The target is the urease accessory protein UreE from Nevskiaceae. The binding site lies mostly on its strands, with adjoining loops and a helix contributing, and mixes nonpolar side chains with charged ones. Every structure and binding effect described here is computed, not measured.

Target sequence: MLRLTTVADARDVRCAPRELVLSFAERSRSRLRSVLDDGTDVGVLLPRGTVLRGGDLLRAETGEVVRVRAAIEPLYRVTAREDDADPRFSLLRAAYHLGNRHVPLMLAPQALHLEQDPVLREMLQRLGLIVAECVAPFEPESGAYGGGHRHDHDAQGGSLGEQLSREAHARRAVDLSTLQFHR

Starting minibinder, 72 residues: VASREDLISQNKALIARAKAMARWLKSGEDRRRGLAAADEIERKSNSGEDDPQATARKLLRLLRELEEIAAR

Here is the predicted structure of the unmutated complex.
Amino acid sequence: MLRLTTVADARDVRCAPRELVLSFAERSRSRLRSVLDDGTDVGVLLPRGTVLRGGDLLRAETGEVVRVRAAIEPLYRVTAREDDADPRFSLLRAAYHLGNRHVPLMLAPQALHLEQDPVLREMLQRLGLIVAECVAPFEPESGAYGGGHRHDHDAQGGSLGEQLSREAHARRAVDLSTLQFHR
Amino acid sequence: VASREDLISQNKALIARAKAMARWLKSGEDRRRGLAAADEIERKSNSGEDDPQATARKLLRLLRELEEIAAR
């Protein structure tokens, strides 16, 4: 198993690195088990709170540098109708309502992308927007608060449920109860 | 929208992941079925029966199913 333990610098890249393709959910974890596209088993072991983006570099304990790539995921692409009187405002209003629900969003000049959820699709259609299914890499906007990961307790405590999740994640990295795509 | 080249590259990684996740399942029957499903998707992709987008959709569906089995 190739153990990826630190973030590498672009200066450390000698040639085209092997790629590690991770979903948004996986890029938000500090510990996970995955594989490279050649079938090599990898373990990602990073400091808590690290959020990876496509293009980030990780260093293995062996010294090898691996590049993170955002996985394709099933998404909704949300656009305004062609007959919308104010299409930008319609998308702005949708982004406001989705933000109130803490929905991760990937923003584009004339579209929003989000993870598929039939309840959200219905809400967006009621707002007069077009919701289409697509498959694309997902890199949503980072929140000012980091997606609400802040615990009710200080750094040593956290809720019991959150602590058990982290411990289960570590065990699942060995026995693969942690999945690499789509949650 | 992912390009054709991106989909081909991603599909290689998704196949490797589907096979790994299947090998890691607890039930021997589930492992064999998961590996067979991944092999079939790969075969159809290699033969050209499925284009890169069809391959990606099948792989994403398989990975979701493997996730559900693993969560049991």

Helix 1 of the binder supplies most of the starting interface, running from target Arg69 and Ile72 across to Arg33 and Val35. From helix 3, binder Leu60 rests against target Glu73, Pro74 and Val135.

The first mutant changes arginine 17 to tyrosine in helix 1. The arginine forms a salt bridge with target Glu26, hydrogen-bonds to Ser34 and lies against Val35. With this substitution, predicted affinity falls sharply. The binder can no longer be placed reliably, perhaps because a stiff, neutral ring cannot replace the charge pairing with Glu26. The starting design stays the running best.

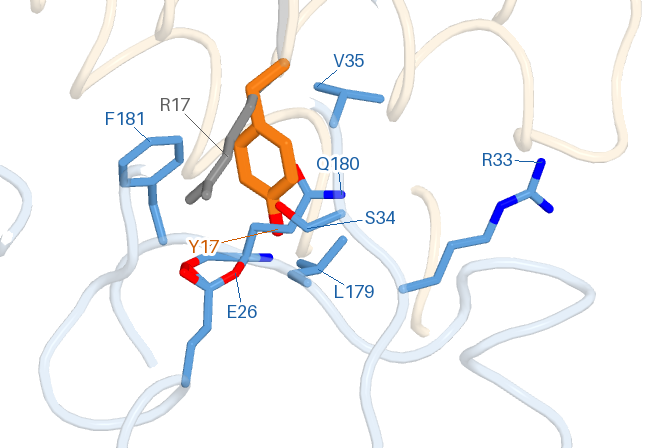
Arginine 17 to tyrosine, overlaid on the earlier pose, with the old side chain gray, the new one orange and target residues, including Glu26, Ser34 and Val35, blue. Throughout, dashed lines are the polar contacts of just the one model drawn; the text follows the consensus of the predictions, so the two can differ.

Next is leucine 66 to glutamate, at a helix 3 position with no persistent target contact. Should the binder carry it, affinity is expected to hold steady. The glutamate does not engage the target either, and Leu66 stays.

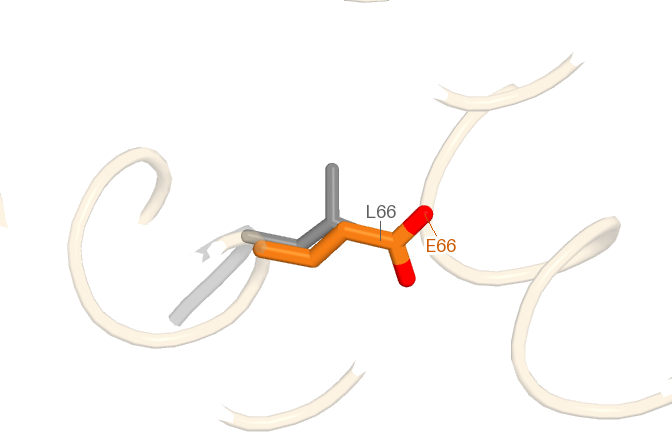
Leucine 66 to glutamate, with no target residue near enough to draw.

Arginine 17 to tryptophan replaces the side chain that meets target Glu26, Ser34 and Val35. This mutant is predicted to bind far worse and is dropped. No dependable pose emerges. Like tyrosine, tryptophan is bulky and uncharged, so the cause may be the same.

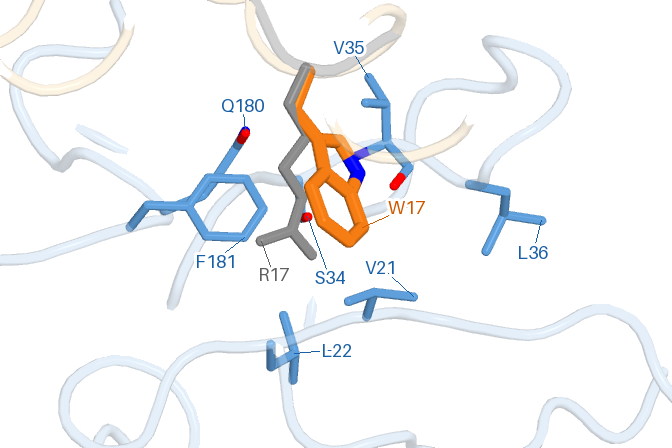
Arginine 17 to tryptophan, overlaid on the earlier pose near target Val21, Ser34 and Val35.

Aspartate 6 to glutamate lengthens a helix 1 side chain that forms a salt bridge with target Arg69. If this substitution were made, binding would be expected to improve. Glu6 keeps the bridge and also touches target Pro137, so the extra methylene probably adds packing without sacrificing the charge pair. This mutant becomes the running best.

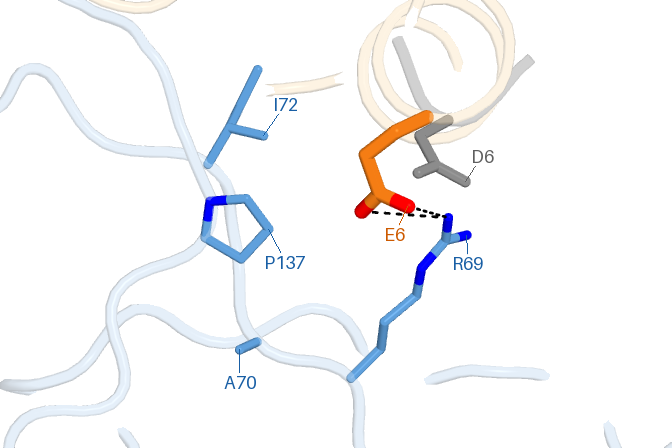
Aspartate 6 to glutamate, beside target Arg69 and Pro137.

Further along helix 1, alanine 16 to isoleucine enlarges a residue that sits against target Asp37 in the running best. With isoleucine there, computed affinity rises. Ile16 meets target Asp38 instead, while binder Ala13 loses contact with target Val21 and Asp37. The larger side chain may cover the loop better, though the contacts alone do not establish why it helps. Ile16 is carried forward with Glu6.

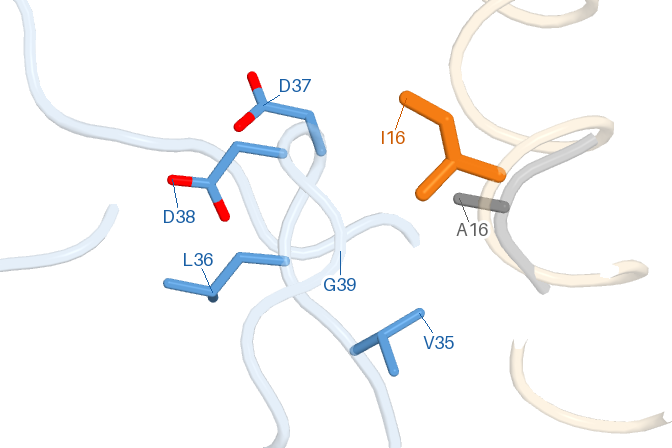
Alanine 16 to isoleucine, near target Asp37, Asp38 and Gly39.

Glutamate 68 to phenylalanine alters a helix 3 residue with no regular partner on the target. Should the binder carry this ring, its predicted affinity will stay about level. Phe68 finds no lasting contact either and is not kept.

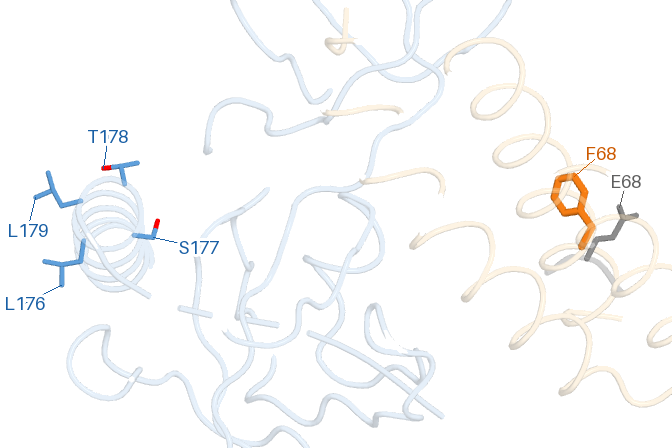
Glutamate 68 to phenylalanine, with target Leu176 through Leu179.

Serine 27 to aspartate adds a charge in a binder loop, where the serine is clear of the target. The modelled mutant binds about as well as the running best. The aspartate also stays clear, which probably explains the result, and Ser27 remains.

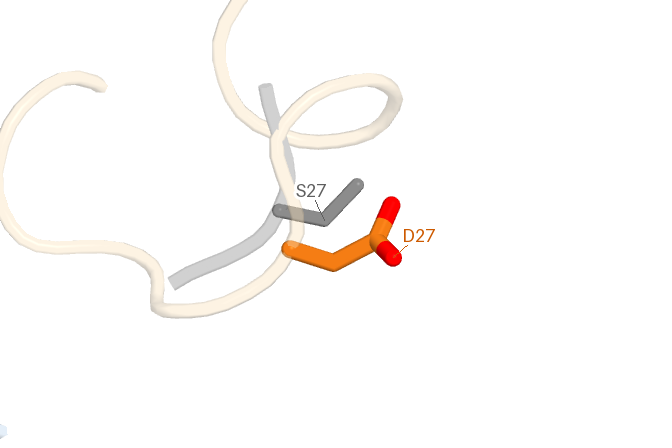
Serine 27 to aspartate, with no target residue within drawing range.

In helix 3, arginine 64 to tryptophan replaces a residue that has no consistent hold on the target. If it were made, predicted binding would be essentially untouched. Trp64 only grazes target Arg171 and Val174, apparently burying too little surface to matter, and is set aside.

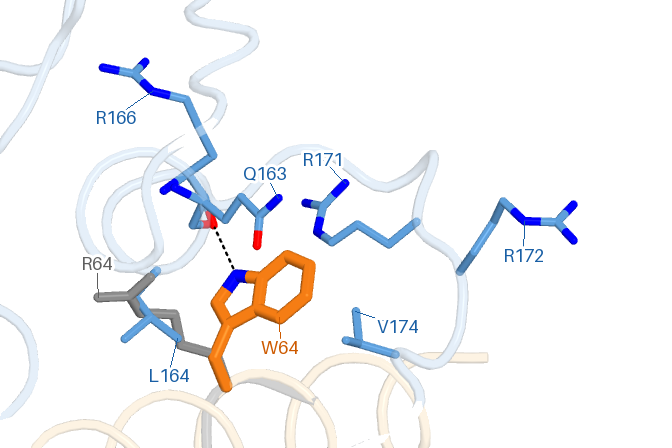
Arginine 64 to tryptophan, with the old binder overlaid on the new pose near target Arg171 and Val174.

Arginine 64 to lysine changes the same unengaged residue while preserving its charge. With lysine, computed affinity stays about where it was. Lys64 forms no stable contact, and the arginine is retained.

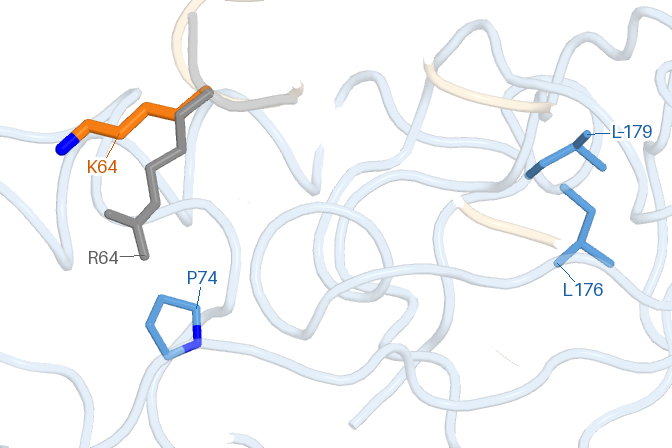
Arginine 64 to lysine, with target Pro74, Leu176 and Leu179.

Glutamate 67 to glutamine neutralizes a helix 3 residue that lies near another negative charge, target Glu26. Should the binder carry the amide, affinity is predicted to remain much the same. Gln67 removes the like-charge pairing but gains no partner, suggesting that any repulsion is mild. Glu67 stays.

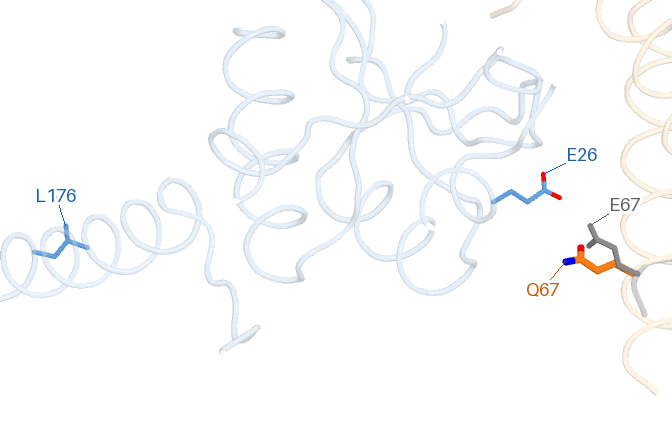
Glutamate 67 to glutamine, near target Glu26 and Leu176.

Lysine 58 to arginine exchanges basic residues at a helix 3 position without sustained target contact. The prediction for this mutant is roughly equal binding. Arg58 picks up no interaction that persists, and the running best is unchanged.

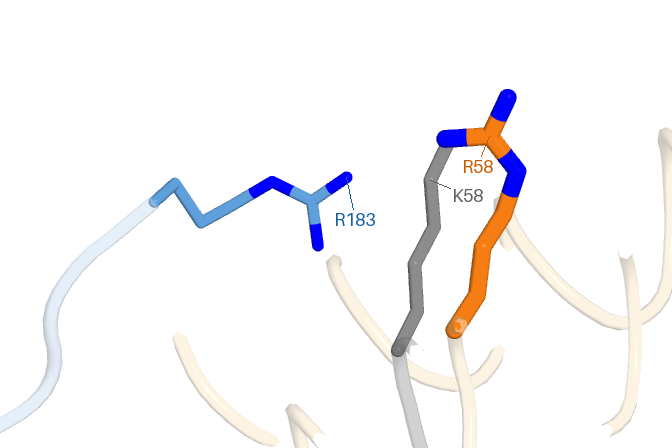
Lysine 58 to arginine, with target Arg183.

One turn along, arginine 61 to phenylalanine replaces another side chain lacking a steady partner. If this change were made, modelled binding would probably be unaffected. The ring does not settle against the target, and Arg61 is kept.

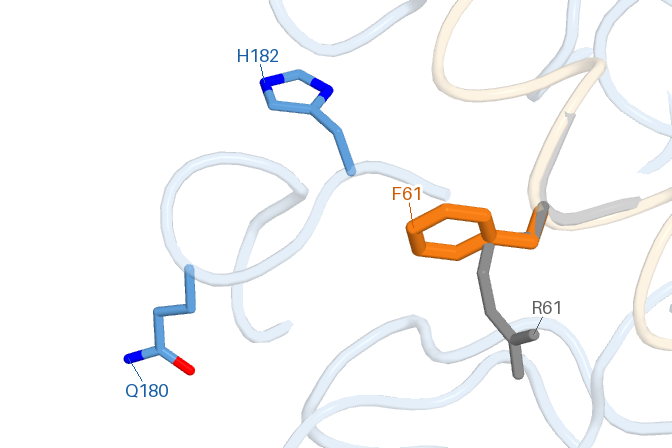
Arginine 61 to phenylalanine, with target Gln180 and His182.

Arginine 17 to lysine returns to helix 1. In the running best, the arginine bridges to target Glu26, hydrogen-bonds to the Val21 backbone and leans on Val35. With lysine, predicted affinity rises. Lys17 preserves all these interactions, and binder Ala13 regains contact with target Val21. A slimmer positive side chain may let the helix seat better while still satisfying Glu26. Lys17 joins Glu6 and Ile16 in the running best.

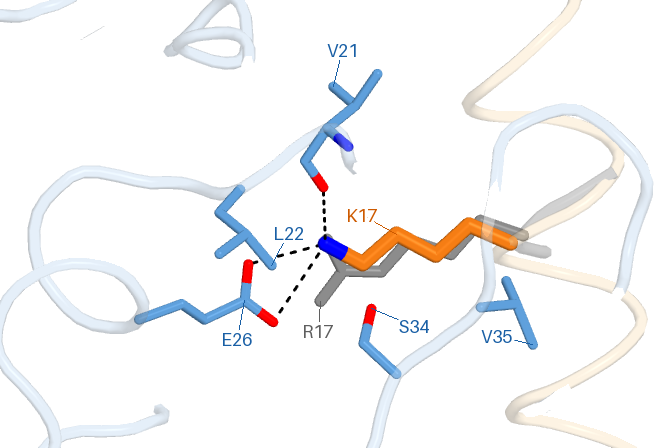
Arginine 17 to lysine, among target Val21, Glu26 and Val35.

Glutamine 10 to phenylalanine replaces a helix 1 amide that hydrogen-bonds to the backbone of target Ala70 and Ile72 and rests on Ala71 and Ile72. Should the binder carry it, computed affinity will hold about steady. Phe10 lies against target Val21, Arg69 through Ile72, and Pro137, but the hydrogen bonds disappear, as does the bridge from binder Glu6 to target Arg69. Broader packing seems to offset the polar losses without exceeding them. Gln10 stays.

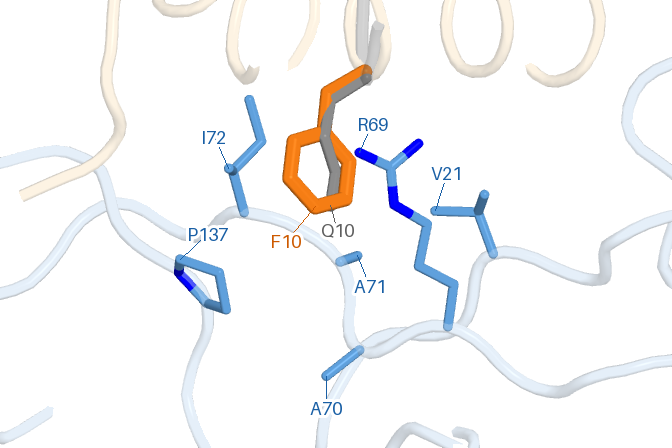
Glutamine 10 to phenylalanine, with target Val21, Arg69 through Ile72, and Pro137.

Lysine 17 to valine puts a short, branched residue in place of the one reaching target Glu26, Val35 and the Val21 backbone. This mutant is predicted to bind much worse, so Lys17 is retained. No trustworthy pose is found. Since a small neutral residue fails as the aromatics do, lost positive charge is a likelier common cause than bulk alone.

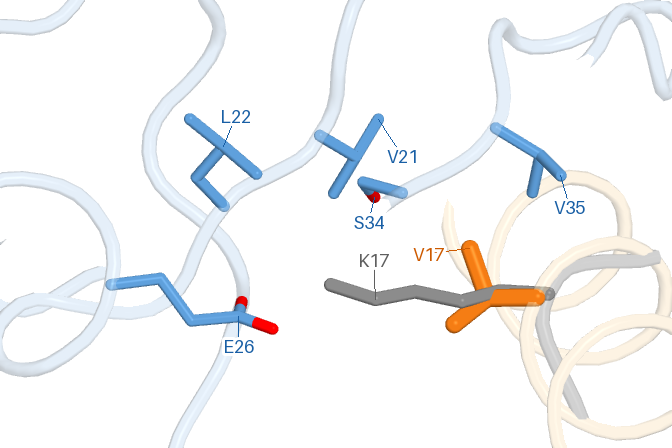
Lysine 17 to valine, overlaid on the earlier pose near target Val21, Glu26 and Val35.

Glutamate 68 to asparagine shortens and neutralizes a helix 3 side chain with no lasting target contact. If it were made, binding would be expected to change little. Asn68 is likewise unengaged. Binder Ala13 loses its contact with target Val21, which suggests that this contact alone is not decisive. The substitution is not adopted.

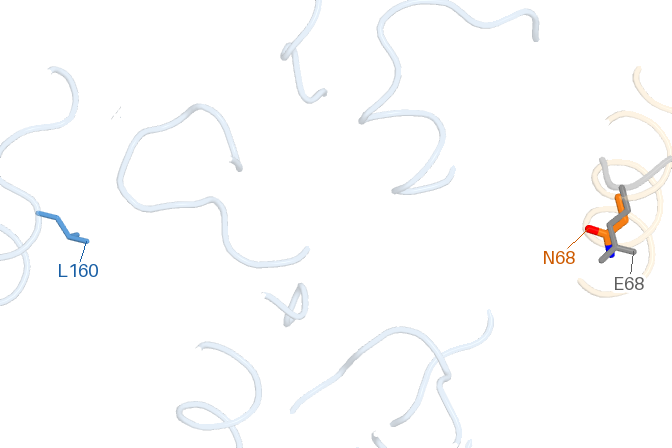
Glutamate 68 to asparagine, with target Leu160.

The best design overall combines aspartate 6 to glutamate, alanine 16 to isoleucine and arginine 17 to lysine. It is predicted to bind far better than the start, with a confidently modelled interface.

Final sequence: VASREELISQNKALIIKAKAMARWLKSGEDRRRGLAAADEIERKSNSGEDDPQATARKLLRLLRELEEIAAR

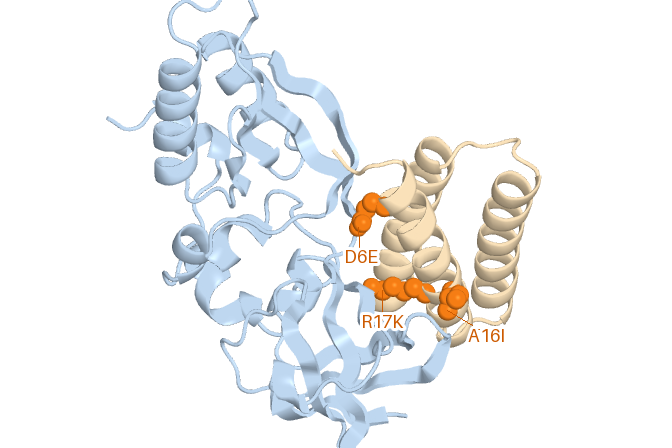
The whole final complex, with the target pale blue, the binder pale orange and the substituted side chains Glu6, Ile16 and Lys17 as orange spheres.

Against this target, the predictions favor a long, flexible, positive side chain at binder position 17, facing target Glu26, with lysine ahead of arginine. At position 6 they prefer glutamate, which reaches both target Arg69 and Pro137. Isoleucine is preferred to alanine at 16, although its loop contact does not persist in the final model. Position 10 accepts either glutamine's hydrogen bonds to the target backbone or phenylalanine's packing.

The remaining interface is modelled but untested by substitution. Binder Leu7, Leu14 and Leu60 gather around target Ile72, binder Ala20 and Trp24 cover target Val35, and binder Ala13 meets target Val21, all suggesting a preference for nonpolar side chains. Binder Ser9 hydrogen-bonds to target Arg69, and binder Ala2 pairs backbone to backbone with target Val135.

The substitutions tried at binder positions 27, 58, 61, 64 and 66 to 68 offer no clear predicted gain. What the predictions most disfavor is giving up the charge at position 17, whether for an aromatic ring or for a short nonpolar side chain.